# Mutations at the interface of a minibinder with ribosomal protein uS8

The target is uS8, a protein of the small ribosomal subunit of *Mesomycoplasma hyopneumoniae*. The binding site consists mainly of strands and loops, with aliphatic and aromatic side chains alongside polar and charged ones.

Target sequence: MAFITDPIADMLTRIRNATIRKHKNVSFQHSKTKVKILEIIQKAGYIKDFQVEGDLKKNITVELKYKGNLSSISGLKRISKPSLRVYTSASKIPFVQSGFGIAILSTSKGLLTDSQARKENVGGEIIAYIW

The starting design is a 91-residue minibinder that meets this site chiefly through helices 1 and 4.

Starting sequence: FFLLGVVLEILEEMREAGDISPKDFKNAKRDYDEVIRYYKAGDPKIIDALRKLYNRMKRLAYKHRKNKKIAEKYEVIVELLDVLIEVFASQ

Modelled complex:
Amino acid sequence: MAFITDPIADMLTRIRNATIRKHKNVSFQHSKTKVKILEIIQKAGYIKDFQVEGDLKKNITVELKYKGNLSSISGLKRISKPSLRVYTSASKIPFVQSGFGIAILSTSKGLLTDSQARKENVGGEIIAYIW
Amino acid sequence: FFLLGVVLEILEEMREAGDISPKDFKNAKRDYDEVIRYYKAGDPKIIDALRKLYNRMKRLAYKHRKNKKIAEKYEVIVELLDVLIEVFASQ
């Protein structure tokens, strides 16, 4: 049995590697958290689509997005790790000038982008950054 | 930039808690303000400014290595700056 200590980091690494190799798709094992992250990434325009397949052993297949030879994703980074958690408070979320990507936060209101967390006035754990 | 704001937030919290000396904070803030100036100007020198602040934070993490609580705060900043450097290098 393969041992995956950080399934979110594993997903991000698989997506990054697939974009470097210019693959149309990348697949990996399903989880509810992965779906929520991919919904955010899709709505932000970084991937074209994703589908959940299977019955008992579900998989996710992500359709990657390119503009010519350039991936819509410039980079993906896991921020908060099991070994080193990273948080921000609601009162300290700064006014953000966009254009350099999005942060995904785990909050009391669920997974939100940095813009959504500021609007909802909630802080949380900074899960990942996509740009 | 959201992550730049998070870096300043941590530094300010450290100052208020007494975790960073006034001298070290002044030097860190000067380096941070240089990053902000290049960010606002769209100047590619921002990468060099980020590396300068990164190196200072690494030295401070080492300086305080026997106080795990303080060293971890510097290491969080180091991790954030590493992401920032990667983001701007990919531009």

All structures and effects on binding are a prediction model's estimates, presumably reasonable but not measured. Each step mutates the working design, meaning the best design so far.

## Helix 1 near target Tyr129

Step 1, Leu3Tyr, replaces a binder leucine that rests against target Tyr129. The variant is predicted to bind far more weakly. It has no reliable placement on the target, so contacts cannot explain the loss, although a larger ring with a polar tip may fit poorly here.

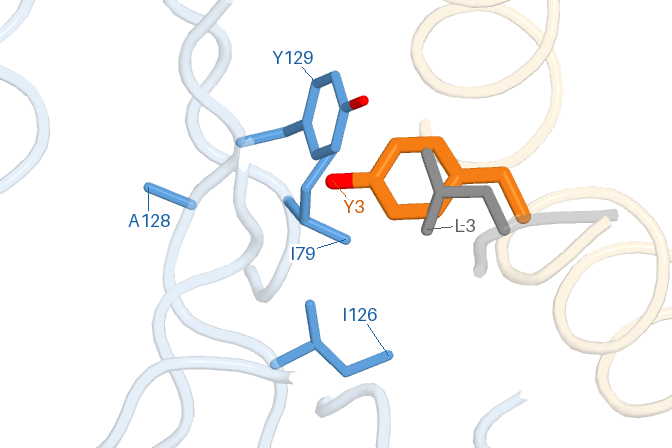
Leu3Tyr, with the old side chain in gray, the new one in orange and target Ile79, Ile126, Ala128 and Tyr129 in blue. Dashes in these pictures mark polar contacts in a single prediction; some don't hold up in repeat predictions, and the text doesn't count them.

## The contact face of helix 4

In step 2, Glu86Asn shortens and neutralizes a binder side chain lying against target Trp131. The variant ranks about the same and is not kept. Asparagine still reaches the tryptophan, suggesting that this contact does not need a charge.

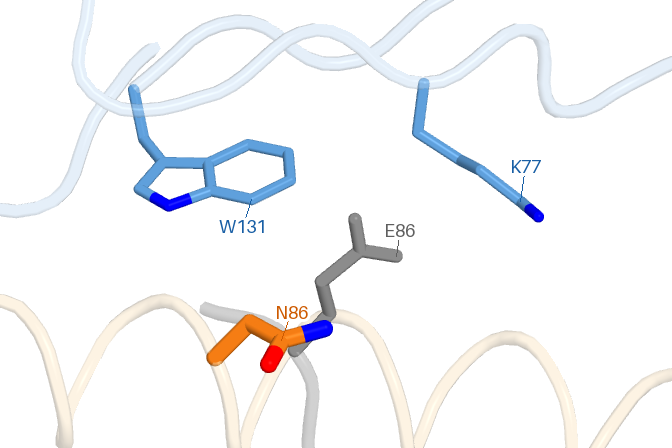
Glu86Asn beside target Lys77 and Trp131.

Step 3, Leu80Glu, puts an acid in place of a binder leucine that only grazes target Ile79. The predicted effect is strongly negative, and the bound arrangement becomes uncertain. So light a contact hardly explains this; the leucine may support the binder's fold or occupy a spot too sheltered for a charge.

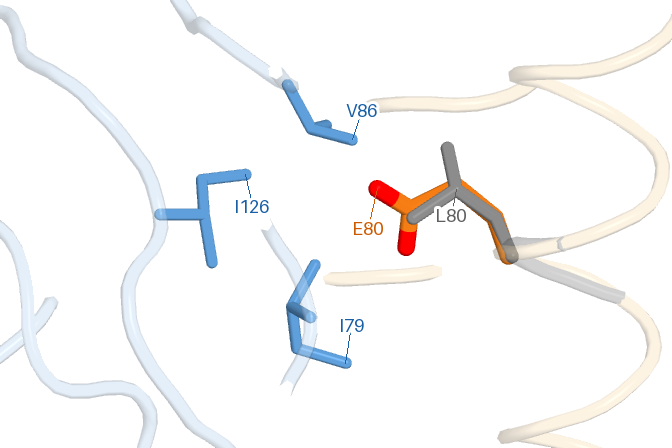
Leu80Glu laid onto the earlier design's pose, with target Ile79, Val86 and Ile126.

Binder Val83 sits against target Lys77, and step 4 introduces Val83Glu. The variant scores far below the working design, with no dependable binding geometry. Although glutamate could in principle pair with lysine, valine probably covers the lysine's hydrocarbon stem, where a carboxylate would lose water without compensation.

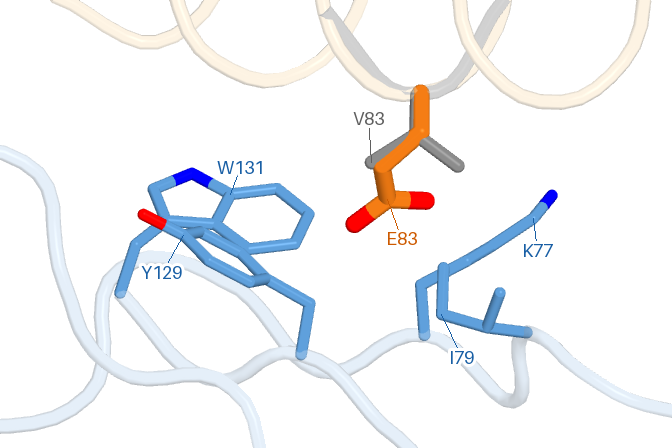
Val83Glu laid onto the earlier design's pose, with target Lys77, Ile79, Tyr129 and Trp131.

Step 5, Val76Tyr, enlarges a binder residue that contacts target Leu84 and Val86. It is predicted to impair binding severely. The model cannot place the binder with confidence, plausibly because this hydrophobic patch has room for valine but not for an aromatic ring.

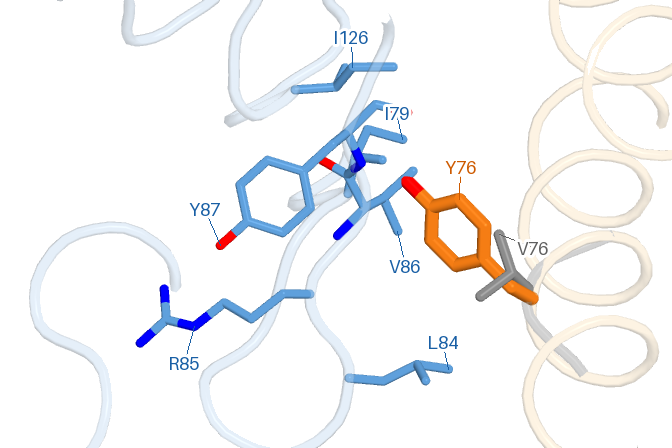
Val76Tyr laid onto the earlier design's pose, with target residues including Leu84, Val86 and Tyr87.

## Helix 1 at the hydrophobic pocket

Binder Phe2 nestles among target Thr88, Ile93, Pro94, Val96, Ala103, Leu105, Asp114 and Ile126. Step 6, Phe2Gly, removes its side chain, and the variant ranks worse. Glycine merely brushes target Val96, and binder Val76 loses contact with target Val86. An emptied pocket is the likely cause, perhaps compounded by glycine's low helix propensity.

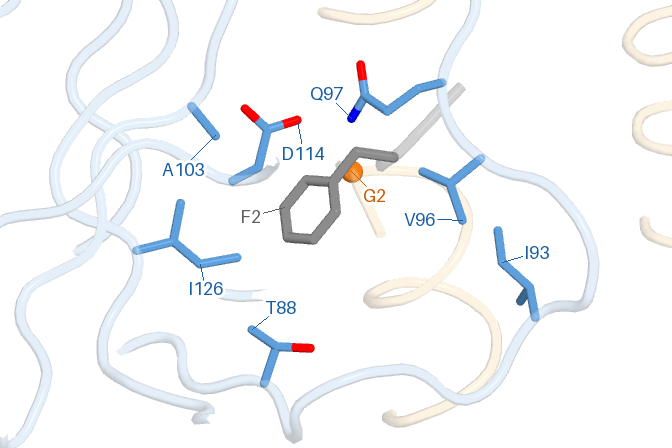
Phe2Gly among target residues including Thr88, Ile93, Val96 and Ile126.

Step 7, Phe2Gln, exchanges the same pocket-filling ring for a polar amide. This variant is also predicted to bind more weakly, and its position on the target is unresolved. Together, the two mutations suggest that the pocket needs nonpolar bulk.

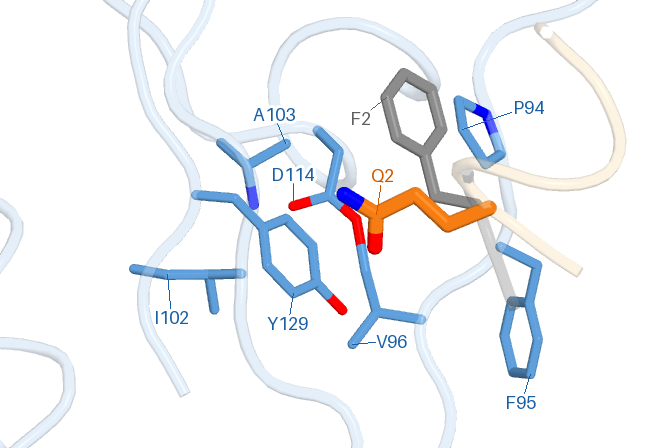
Phe2Gln with target residues including Pro94, Val96, Ala103 and Asp114.

## Helix 4 beside target Trp131

Step 8, Glu86Asp, keeps the charge of the binder residue next to target Trp131 but shortens its reach. Predicted binding is essentially unchanged, and the starting sequence remains the working design. Aspartate preserves the tryptophan contact, as asparagine does, so exact length seems to matter little.

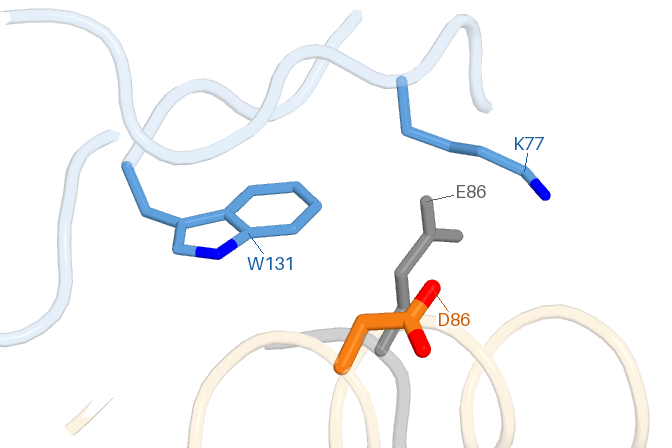
Glu86Asp beside target Lys77 and Trp131.

## The amino terminus and helix 1

Step 9, Phe1Asn, changes the binder's terminal loop residue, whose ring lies against target Phe100 and Tyr129. The variant is predicted to bind far more tightly and becomes the working design. Asparagine trades the aromatic packing for a hydrogen bond to target Tyr129, while binder Glu9 loses contact with target Lys92. A compact polar group apparently suits this spot better than a ring.

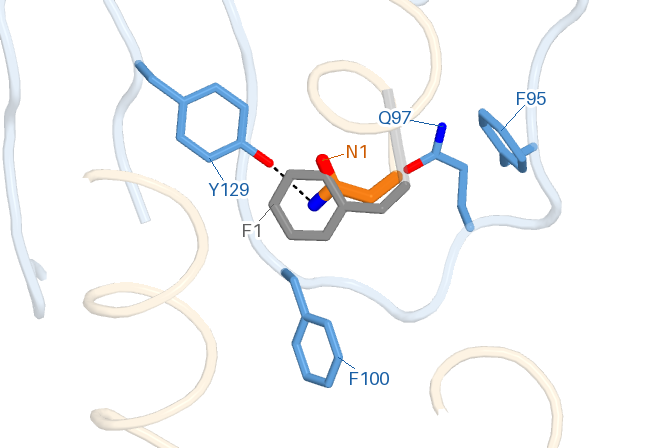
Phe1Asn with target Phe95, Gln97, Phe100 and Tyr129.

In step 10, Asn1His replaces that hydrogen-bonding partner of target Tyr129. The variant ranks far worse. Histidine also forms a hydrogen bond to the tyrosine, but it leans on target Phe100 and Tyr129 as phenylalanine does. The bond alone therefore seems insufficient, and the absence of a ring may matter too.

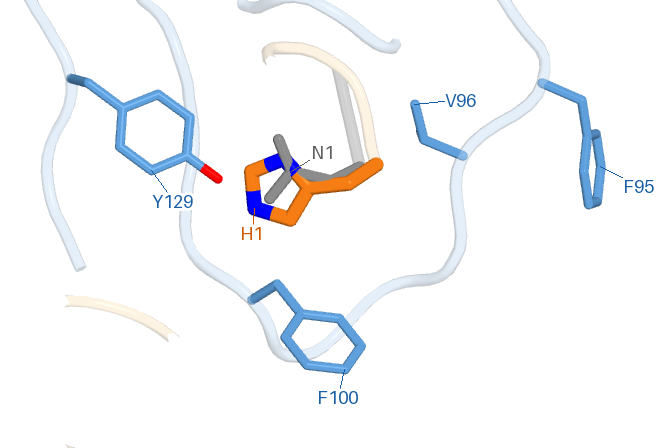
Asn1His with target Phe95, Val96, Phe100 and Tyr129.

Binder Leu4, in helix 1, touches target Phe95 in the working design. Step 11 makes Leu4Phe, and the predicted effect is negative. The new ring finds no persistent partner on the target, perhaps because it is too rigid to follow the leucine's path.

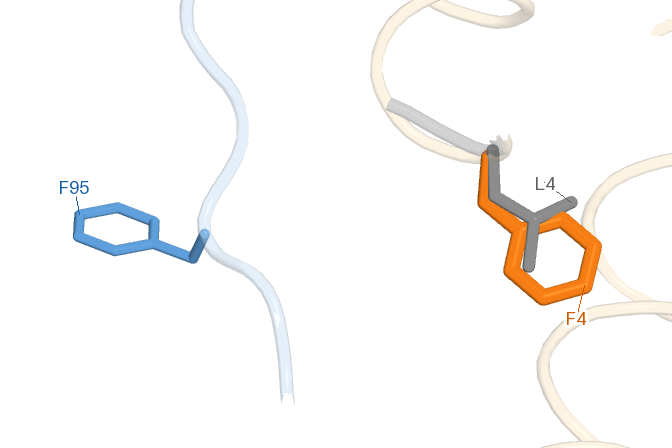
Leu4Phe near target Phe95.

Step 12, Glu9Asp, shortens a binder side chain that lies against target Thr88 and forms hydrogen bonds to Thr88 and Ser89, including the serine's backbone. The variant scores below the working design. Aspartate makes only a glancing contact with target Lys92 and is probably too short to reach the former partners.

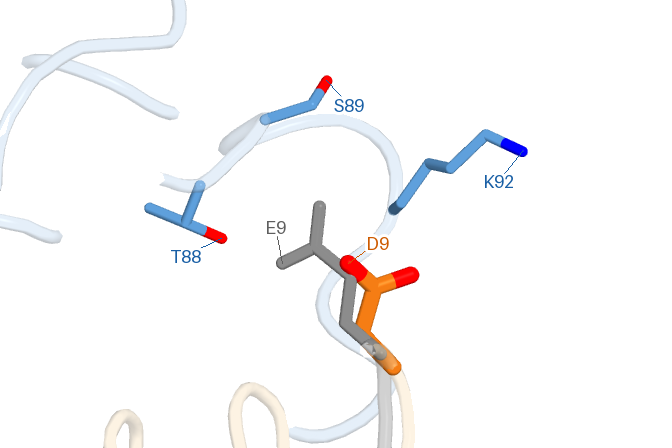
Glu9Asp with target Thr88, Ser89 and Lys92.

Step 13, Glu9Val, replaces the same partner of target Thr88 and Ser89 with a branched hydrocarbon. Binding is predicted to be much weaker. The binder shifts, and valine meets target Pro94. Binder Asn1 loses its hydrogen bond to target Tyr129, while binder Phe2 leaves target Thr88 and Leu105 for Pro94, Val96 and Tyr129. Glutamate's length and carboxylate together appear to hold helix 1 in register.

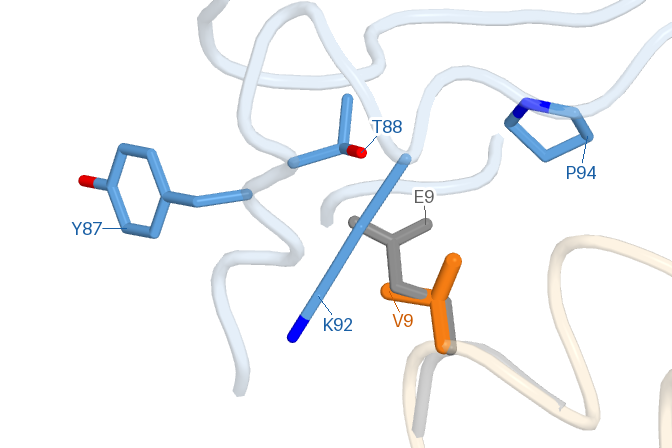
Glu9Val with the old binder laid onto the new pose, showing target Tyr87, Thr88, Lys92 and Pro94.

## Helix 4 near target Lys81

Step 14, Glu79Ile, removes the binder's salt bridge to target Lys81. The mutation is predicted to improve binding and is carried forward. The new isoleucine lightly touches the target's own Ile79 and Leu84, and binder Val83 gains contact with target Tyr129. An exposed salt bridge often contributes little, and a nonpolar residue may let helix 4 settle more closely.

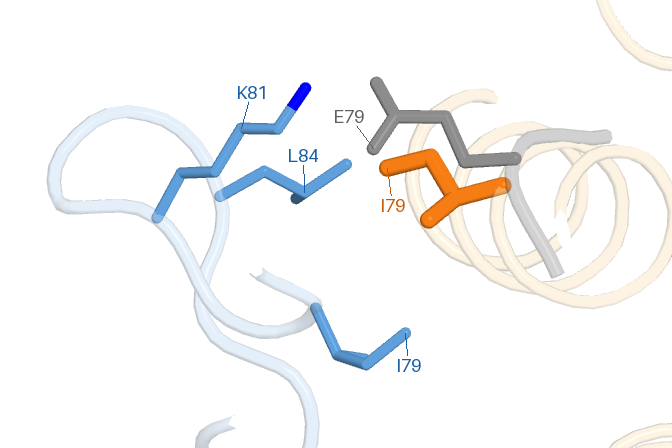
Binder mutation Glu79Ile with target Ile79, Lys81 and Leu84.

## Helix 2 against the target loop

Binder Tyr39 contacts target Val96 and Phe100 and forms a hydrogen bond to the backbone of Gln97. Step 15, Tyr39Phe, deletes its hydroxyl. The variant scores about level with the working design and is not adopted. Phenylalanine lies against the same target residues without that bond, so the ring probably supplies most of this position's contribution.

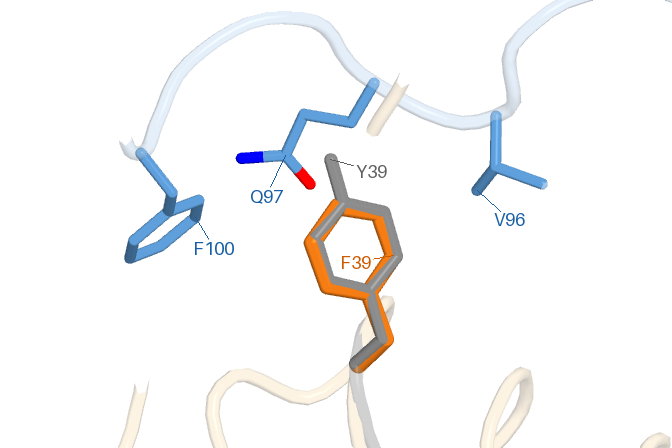
Tyr39Phe with target Val96, Gln97 and Phe100.

## Helix 1 along the target strands

Step 16, Ile10Gln, changes a binder residue with no lasting target contact. The variant ranks better and becomes the working design. Glutamine forms a hydrogen bond to the backbone of target Tyr87, although binder Phe2 loses contact with target Thr88, and binder Tyr39 with target Phe100. Satisfying a backbone group on the strand plausibly outweighs those losses.

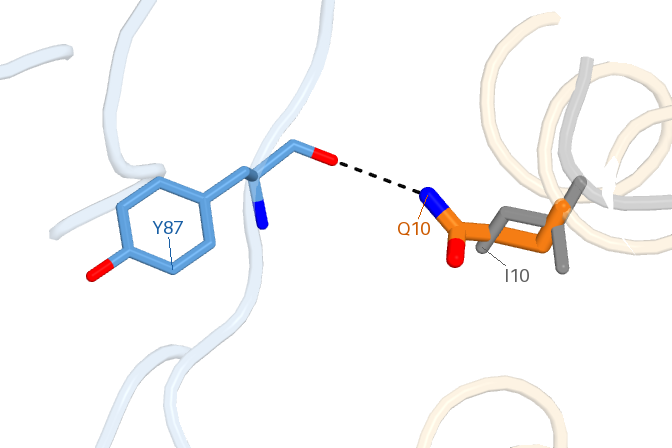
Ile10Gln beside target Tyr87.

In step 17, Val6Leu lengthens a binder side chain seated against target Thr88, Ile93 and Ile126. The predicted effect is strongly negative. Leucine contacts target Pro94 and Ile126, and binder Gln10 loses its bond to the Tyr87 backbone of the target. The extra bulk may push helix 1 away from the strand.

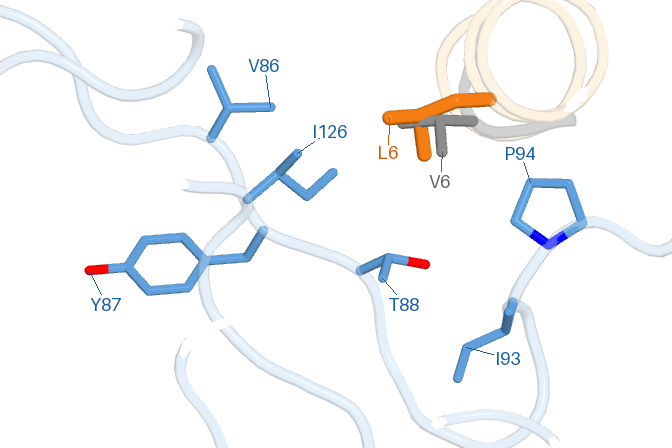
Val6Leu with target residues including Tyr87, Thr88, Ile93, Pro94 and Ile126.

## The whole interface

The best design carries Phe1Asn + Ile10Gln + Glu79Ile. It ranks far better than the starting design, and its interface is predicted with confidence.

Final sequence: NFLLGVVLEQLEEMREAGDISPKDFKNAKRDYDEVIRYYKAGDPKIIDALRKLYNRMKRLAYKHRKNKKIAEKYEVIVILLDVLIEVFASQ

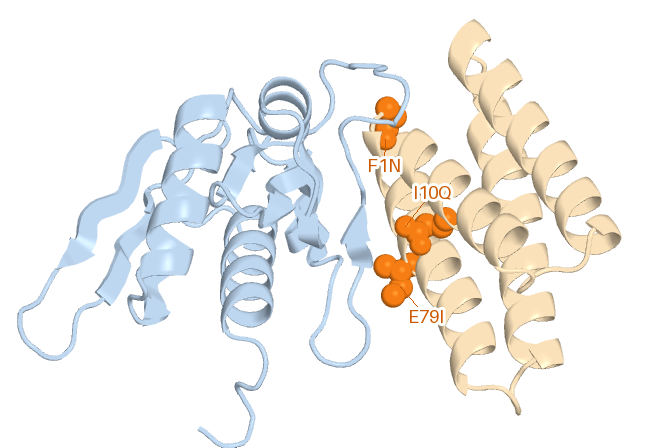
The final complex, with the target in pale blue, the binder in pale orange and side chains that differ from the start as orange spheres.

The predictions favor a closely fitted hydrophobic center. Binder Phe2 fills the pocket around target Ile93, Ala103 and Leu105, and binder Leu3 meets target Ile79 and Tyr129. Small valines suit binder position 6, against target Ile126, and position 76, against target Leu84 and Val86. Nonpolar residues are preferred to glutamate at binder positions 79, 80 and 83, and leucine to phenylalanine at position 4.

Around this center, the predictions favor polar side chains of suitable reach: binder Asn1 for target Tyr129, binder Glu9 for target Thr88 and Ser89, and binder Gln10 for the backbone of target Tyr87. Binder position 39 accepts tyrosine or phenylalanine. Position 86 tolerates asparagine or aspartate in the starting design, although its glutamate forms salt bridges with target Arg16 and Lys77 in the final model.

The binder changes that the predictions disfavor are rings at positions 1, 3, 4 and 76, extra bulk at position 6, loss of the ring at position 2, a shorter or nonpolar side chain at position 9, and acids on the hydrophobic face of helix 4.